# Pairing a minibinder with the strands of a DUF4097 repeat protein

An exposed β-strand edge poses an awkward chemical problem. Its backbone amides and carbonyls are available for hydrogen bonding, but water already satisfies them, and one strand's backbone looks much like another's. A binder has to line up with those groups while fitting its side chains to the surface around them. The target here was a DUF4097 family beta strand repeat-containing protein from Actinomycetes, possibly a single domain of it, and the binder was a 68-residue minibinder.

Target sequence: KLDETGSARLTLLAGDITVGRLGGPAEITTHKGDLRIAEAVTGTVALRTEQGDITVTAAHGVRASLDAGTGHGRIHNALKNADGAAGLTIHATTAQGDITARSL

Starting design: NNDSGGTLVITLEVPYIDKDDKDKKEKSITLTFIIPLDEPSYTYKEPIILPNGEKVPVSIEFENPPHN

Modelled complex:
């Protein structure tokens, strides 16, 4: 519970968005471009694009769940989960593109 | 340092077309935003002015949630 201290909201009409270390809830949207989270730690992270790929990397040791949807593309869930409740929830949606989630 | 505060680092790559480029090659600029997570809020809502004179809206909002 220690990491739920704030929320971020980011919207870009066109272009790629990269977020480094994300330690809390976030809502990140671009319409045309890729979304990339280099290290997500905790909270609910919502990522949306219309045309582009979404990549999210869970920090080392983080239990994460992925709720992903793509209209045209592939979903690659490579999260390393242990038993127990997820401390990181990832919602990722693209209309055209691939979604990748993995663990460090 | 005795603090354990975090930051949110956001990098945007915004494409544009250089009007003087006869080949009309797509170029981009890169913007980096560093948001301290230990502050009550952060807002950036200024348009980006690209080298070709175009303006691109950007909205970045960070707020702590209300506590009960």
């Amino acid at each position: 519970k220690l990491d739920e201290t704030g929320s971020a909201r980011l919207t870009l009409l066109a272009g790629d968005i990269t977020v480094g270390r994300l330690g809390g809830p976030a809502e990140i949207t671009t319409h045309k471009g890729d979304l990339r989270i280099a290290e997500a730690v905790t909270g609910t992270v919502a990522l949306r694009t219309e045309q582009g790929d979404i990549t999210v990397t869970a920090a080392h040791g983080v239990r994460a769940s992925l709720d992903a949807g793509t209209g045209h593309g592939r979903i690659h869930n490579a999260l390393k989960n242990a038993d127990g409740a997820a401390g990181l929830t990832i919602h990722a949606t693209t209309a055209q593109g691939d979604i990748t989630a993995r663990s460090l | 340092n005795n603090d354990s505060g975090g930051t949110l680092v956001i990098t945007l790559e915004v494409p544009y077309i250089d009007k003087d480029d006869k080949d009309k090659k797509e170029k981009s600029i890169t913007l980096t935003f560093i948001i301290p997570l230990d502050e009550p809020s952060y807002t950036y809502k200024e348009p980006i002015i690209l080298p070709n004179g175009e303006k691109v809206p950007v909205s970045i909002e960070f707020e702590n949630p209300p506590h009960n």

All structures and binding outcomes here were computed, and none was checked by experiment.

In the starting model, the binder's first strand paired with the target from Asp16 to Gly20, and its sixth strand paired with the target from Ser7 to Thr11. Each step altered the working design, meaning the best one so far, and swaps were carried forward only when they improved on it.

## Step 1: E61R

Binder Glu61, in the sixth strand, shared a backbone hydrogen bond with target Arg9 and was swapped for arginine. The variant was a poorer predicted binder. It had no reliable placement on the target, so its contacts could not be read, but repulsion between the new arginine and target Arg9 was a plausible cause.

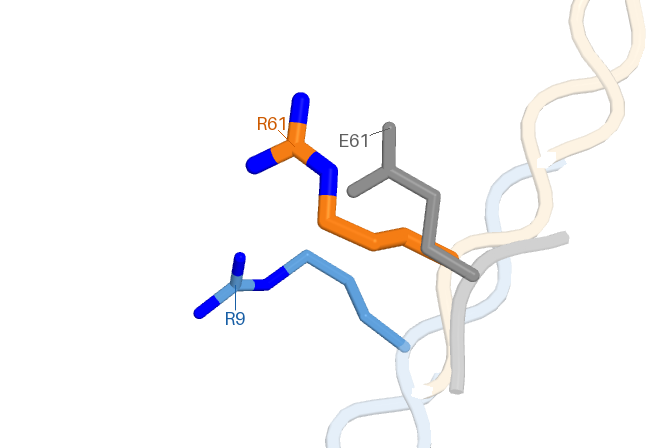
The E61R swap beside target Arg9, with the old side chain in gray, the new one in orange and the target in blue. The close-ups each come from a single predicted structure, whose polar contacts are dashed; the discussion ignores those that don't recur across predictions.

## Step 2: L12D

Aspartate replaced binder Leu12, a first-strand residue that rested against target Leu12 and Ile17. The swap was predicted to be damaging, and the binding arrangement became uncertain. A carboxylate is costly to strip of water, and those hydrocarbon neighbors probably offered nothing in return.

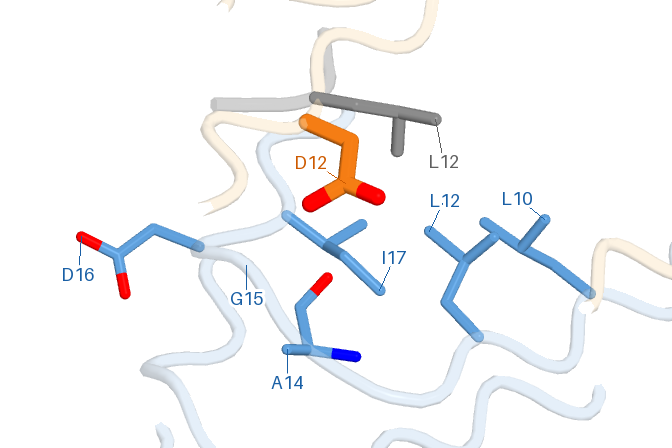
L12D among target Leu10, Leu12, Asp16 and Ile17.

## Step 3: P15A

Binder Pro15, which only grazed target Ala14 and Gly15, became alanine. This variant scored below the working design and yielded no dependable model of the complex. Such faint contacts did not explain the loss, though proline's restricted backbone may have helped shape the first strand.

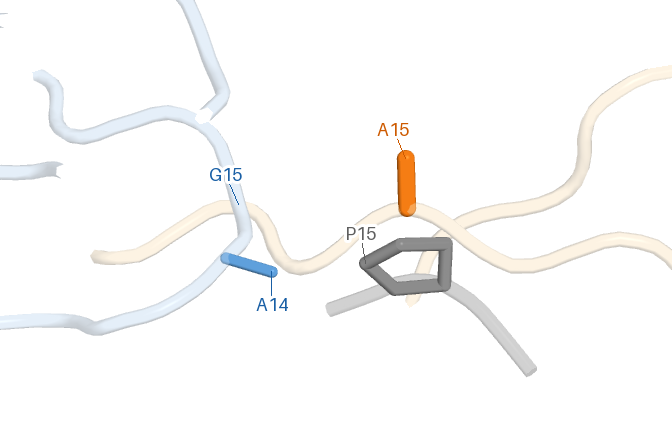
P15A next to target Ala14 and Gly15.

## Step 4: I60D

In the sixth strand, binder Ile60 lay against target Leu10 and was changed to aspartate. The result was a poorer predicted binder whose position on the target was unresolved. The likely cost was a charge set against a nonpolar side chain, perhaps compounded by aspartate's weak preference for strands.

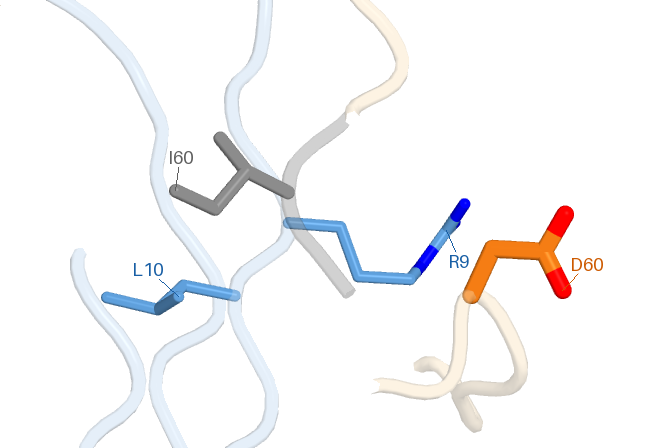
I60D near target Arg9 and Leu10, with the variant overlaid on the earlier design's pose.

## Step 5: L8F

Binder Leu8, in the first strand, leaned on target Leu22 and was swapped for phenylalanine. The change was predicted to be damaging, and no trustworthy bound arrangement emerged. Since both side chains are hydrophobic, the ring's size or shape was the more likely difficulty.

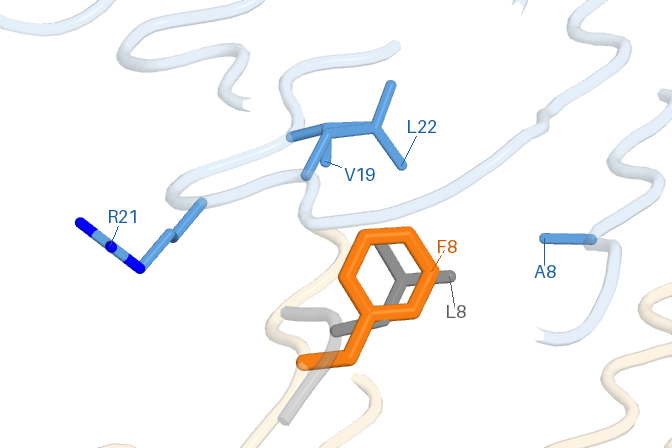
L8F with target Ala8, Val19, Arg21 and Leu22.

## Step 6: L8Y

The same binder leucine, still against target Leu22, was next replaced by tyrosine. The variant scored below the working design and could not be placed with confidence. Together with the phenylalanine result, this suggested too little room for an aromatic ring, with or without a hydroxyl.

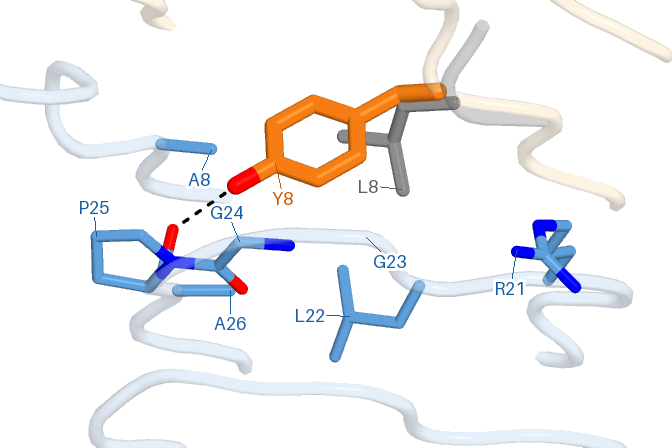
L8Y with target Ala8 and the stretch from Arg21 to Ala26.

## Step 7: I10Q and E61W

Binder Ile10, which packed against target Leu10, became glutamine, while binder Glu61, backbone-paired with target Arg9, became tryptophan. This was a far poorer predicted binder, with no well-defined pose. Glutamine may have spoiled a nonpolar contact, and tryptophan removed a negative charge near the target's arginine, but the two effects could not be separated.

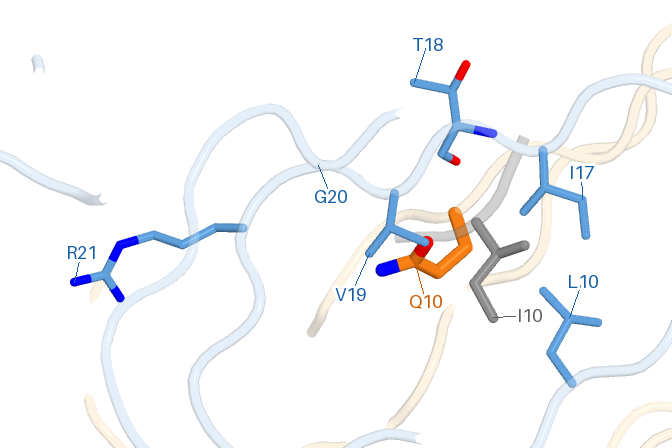
I10Q near target Leu10, Ile17 and Val19, with the variant superimposed on the earlier design's pose.

## Step 8: L8V

Valine took the place of binder Leu8, the residue lying against target Leu22. The swap was predicted to be advantageous and entered the working design.

Binder Val8 only brushed target Val19 and Arg21. Elsewhere, binder Pro57 gained a backbone hydrogen bond with target Leu13, and binder Phe62 lost its packing against target Gly6. Valine's own contacts hardly explained the gain, but a smaller side chain may have let the binder settle differently.

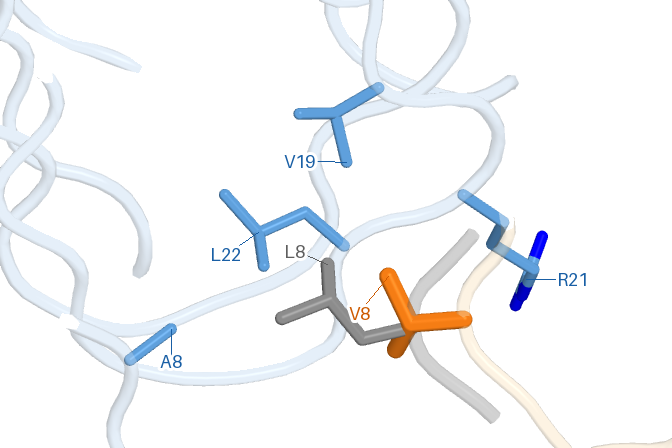
L8V among target Ala8, Val19, Arg21 and Leu22.

## Step 9: E13K

Binder Glu13 was swapped for lysine. Its backbone had bonded to that of target Asp16, with the two acidic side chains close together. The variant was a better predicted binder and became the working design.

Binder Lys13 kept the backbone bond, while binder Ile60 lost its packing with target Leu10. No salt bridge to target Asp16 appeared, so relief of charge repulsion was the simplest interpretation.

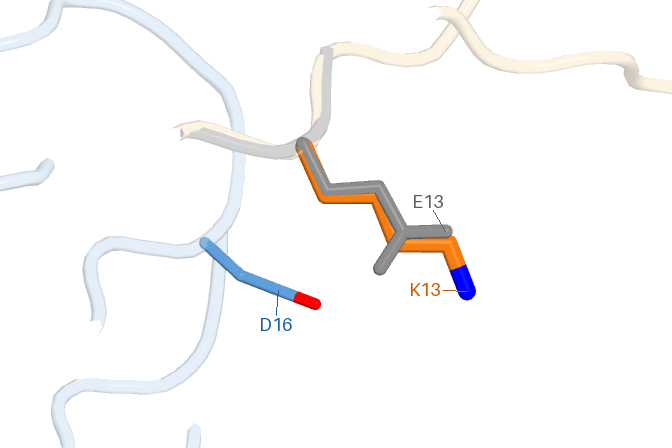
E13K opposite target Asp16.

## Step 10: S59T

Binder Ser59, backbone-paired with target Thr11, became threonine. The swap was predicted to be tolerated, without a clear gain, and was not kept.

Binder Thr59 preserved the pairing and added hydrogen bonding to target Thr11. Binder Ile60 regained target Leu10 and binder Glu61 packed against target Arg9, but binder Lys45 also came near that arginine. The like charges may have offset the added contacts.

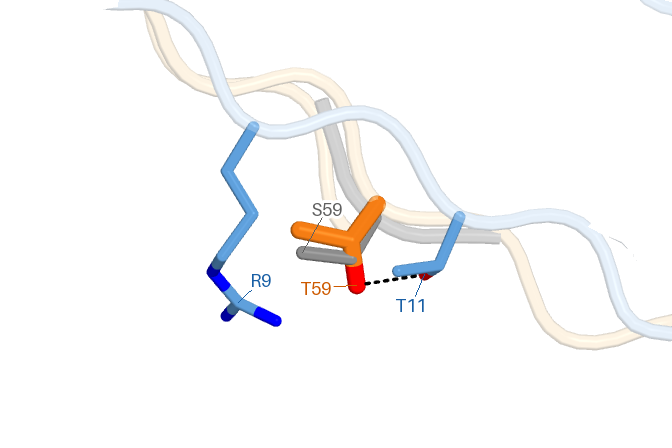
S59T alongside target Arg9 and Thr11.

## Step 11: L12N

Asparagine replaced binder Leu12 at its contact with target Leu12 and Ile17. The variant scored far below the working design, and no credible complex was obtained. Because neutral asparagine and charged aspartate both did poorly, charge alone could not be the explanation. This position apparently needed a hydrophobic side chain.

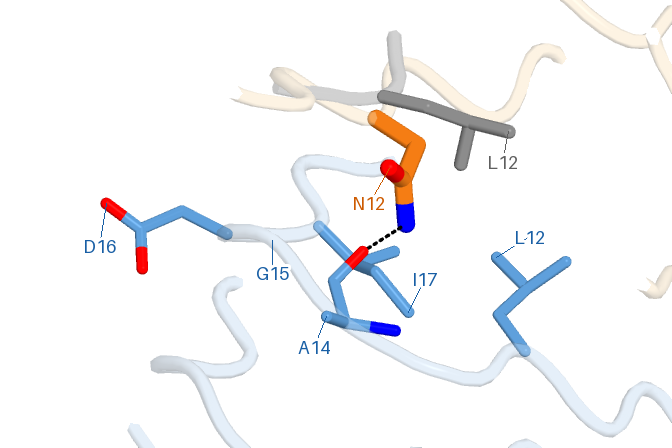
L12N with target Leu12 and the stretch from Ala14 to Ile17.

## Step 12: F62V and E63I

Binder Phe62, then resting on target Ala8 and Leu10, became valine, and binder Glu63, backbone-paired with target Ser7, became isoleucine. The variant scored about level with the working design, so neither swap was retained.

Binder Val62 made only light contact with target Thr5, Ser7 and Ala8. Binder Ile63 formed backbone bonds with target Gly6 and Ser7, while binder Pro65 lost its packing against target Thr5. Gains in pairing and losses in packing may have balanced.

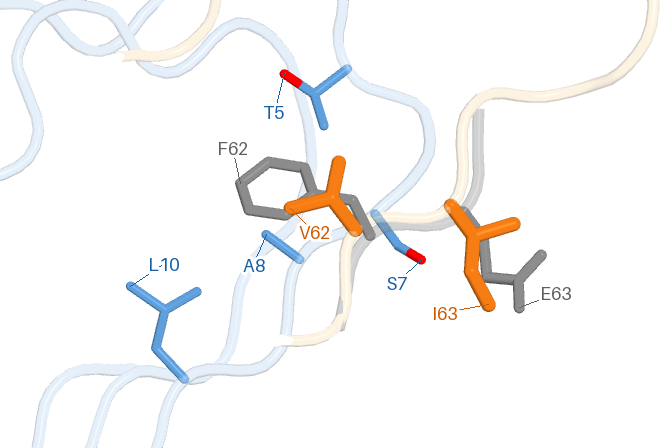
F62V and E63I near target Thr5, Ser7, Ala8 and Leu10.

## Step 13: V8L and F62V

Binder Val8, in glancing contact with target Val19 and Arg21, returned to leucine, and binder Phe62, against target Ala8 and Leu10, became valine. The pair scored above the working design, and both swaps were carried forward.

Binder Leu8 lightly touched target Ala8, Val19, Arg21 and Leu22, and binder Val62 skimmed target Ser7 and Ala8. Binder Ile60 recovered its packing with target Leu10, while binder Pro65 no longer lay against target Glu4 and Thr5.

Neither swap could be credited alone. Binder positions 8 and 62 both bordered target Ala8, however, and may have shared limited space. That would explain why valine was preferred at position 8 alongside Phe62, whereas leucine did well alongside Val62.

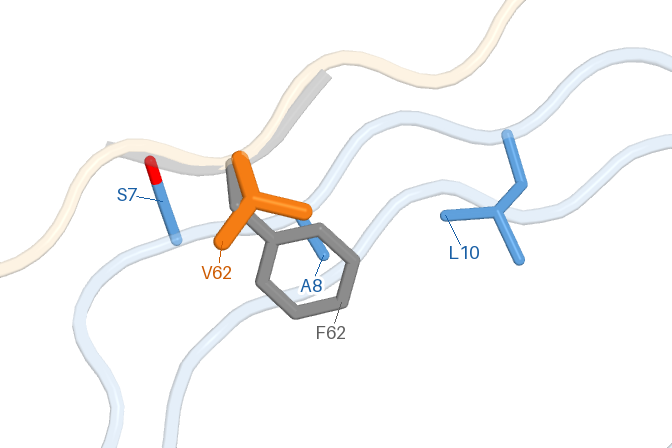
F62V beside target Ser7, Ala8 and Leu10.

## Step 14: P57I

Pro57, in a binder loop, both packed against target Leu13 and hydrogen-bonded to its backbone. Swapping it for isoleucine was predicted to be damaging.

Binder Ile57 had only marginal contact with target Thr11, Leu12 and Leu13. Binder Val58 lost its packing with target Leu12, as did binder Leu37 with target Thr5, although binder Val62 settled against target Ala8. Proline's ring had probably held the loop in a shape suited to pairing.

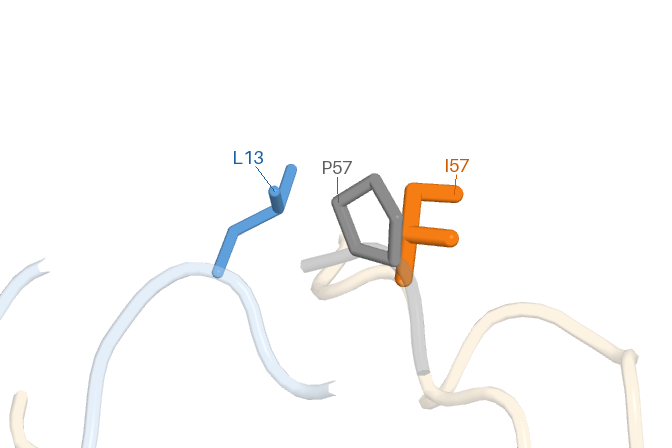
P57I next to target Leu13.

## Step 15: T11I

Binder Thr11, which shared a backbone hydrogen bond with target Thr18, was changed to isoleucine. The variant was a comparable predicted binder, and the working design stood. The backbone bond survived, binder Pro65 gained packing with target Glu4, and binder Leu37 lost it with target Thr5. The binder threonine's hydroxyl therefore seemed dispensable.

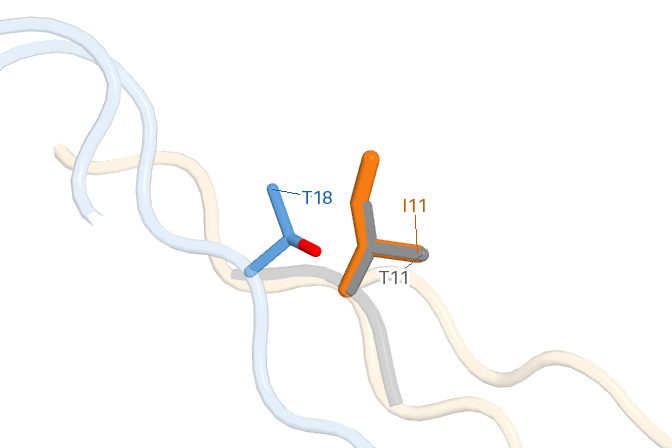
T11I across from target Thr18.

## Step 16: T11Y and K55I

Tyrosine replaced binder Thr11, the backbone partner of target Thr18, and isoleucine replaced binder Lys55, a fifth-strand residue with no persistent target contact. The pair was predicted to be tolerated but brought no advantage and was not kept.

Binder Tyr11 held the backbone bond and lay against target Thr18, binder Ile55 made no lasting contact, and binder Val62 packed against target Ala8. Binder position 11 appeared to contribute mainly through its backbone, though opposing effects of the two swaps could not be excluded.

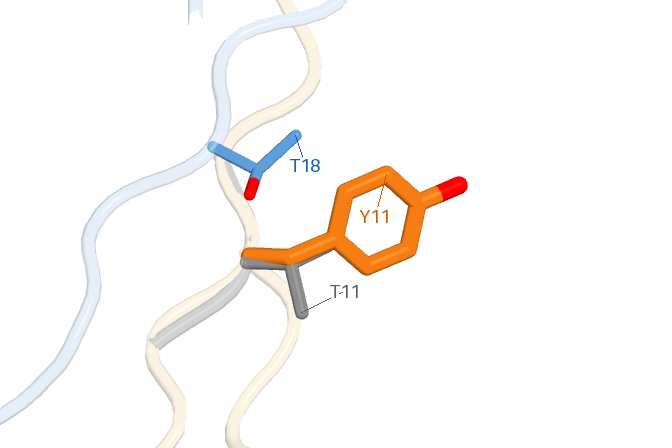
T11Y beside target Thr18.

## The final design and what this target favored

The best design came from step 13 and was a far better predicted binder than the start, with a confidently modelled interface. Because position 8 had returned to leucine, it differed from the start only by E13K and F62V.

Final design: NNDSGGTLVITLKVPYIDKDDKDKKEKSITLTFIIPLDEPSYTYKEPIILPNGEKVPVSIEVENPPHN

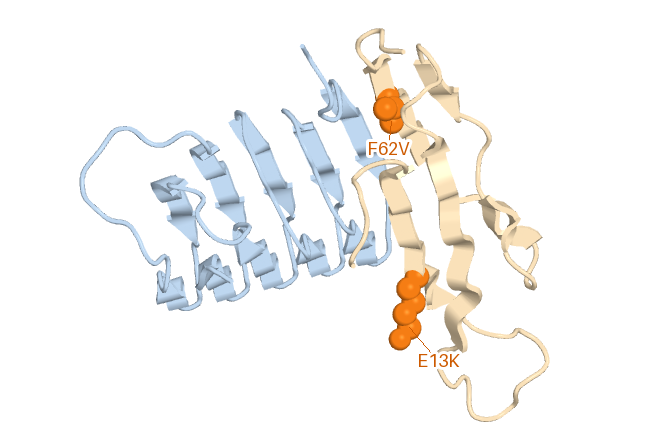
The whole final complex, with the target in pale blue, the binder in pale orange and the side chains changed by E13K and F62V as orange spheres.

The predictions favored a binder that paired with both target strands. Binder Val9, Thr11 and Lys13 bonded to the backbone of target Gly20, Thr18 and Asp16, while binder Pro57, Ser59, Glu61 and Glu63 did the same with target Leu13, Thr11, Arg9 and Ser7. Hydrophobic side chains completed the fit, with binder Ile10 and Ile60 on target Leu10, and binder Leu12, Val14 and Val58 around target Leu12.

They also favored lysine over glutamate at binder position 13, facing target Asp16, and glutamate at 61, which formed a salt bridge with target Arg9 in the final model. Proline was preferred at binder positions 15 and 57, and leucine at 8 did best together with valine at 62. Position 11 tolerated larger side chains, and 59 accepted serine or threonine. The binder changes predicted to be worth avoiding were polar residues in the hydrophobic patch, most clearly at position 12, aromatic rings at 8 (tested only alongside Phe62), and like charges facing target Arg9 or Asp16.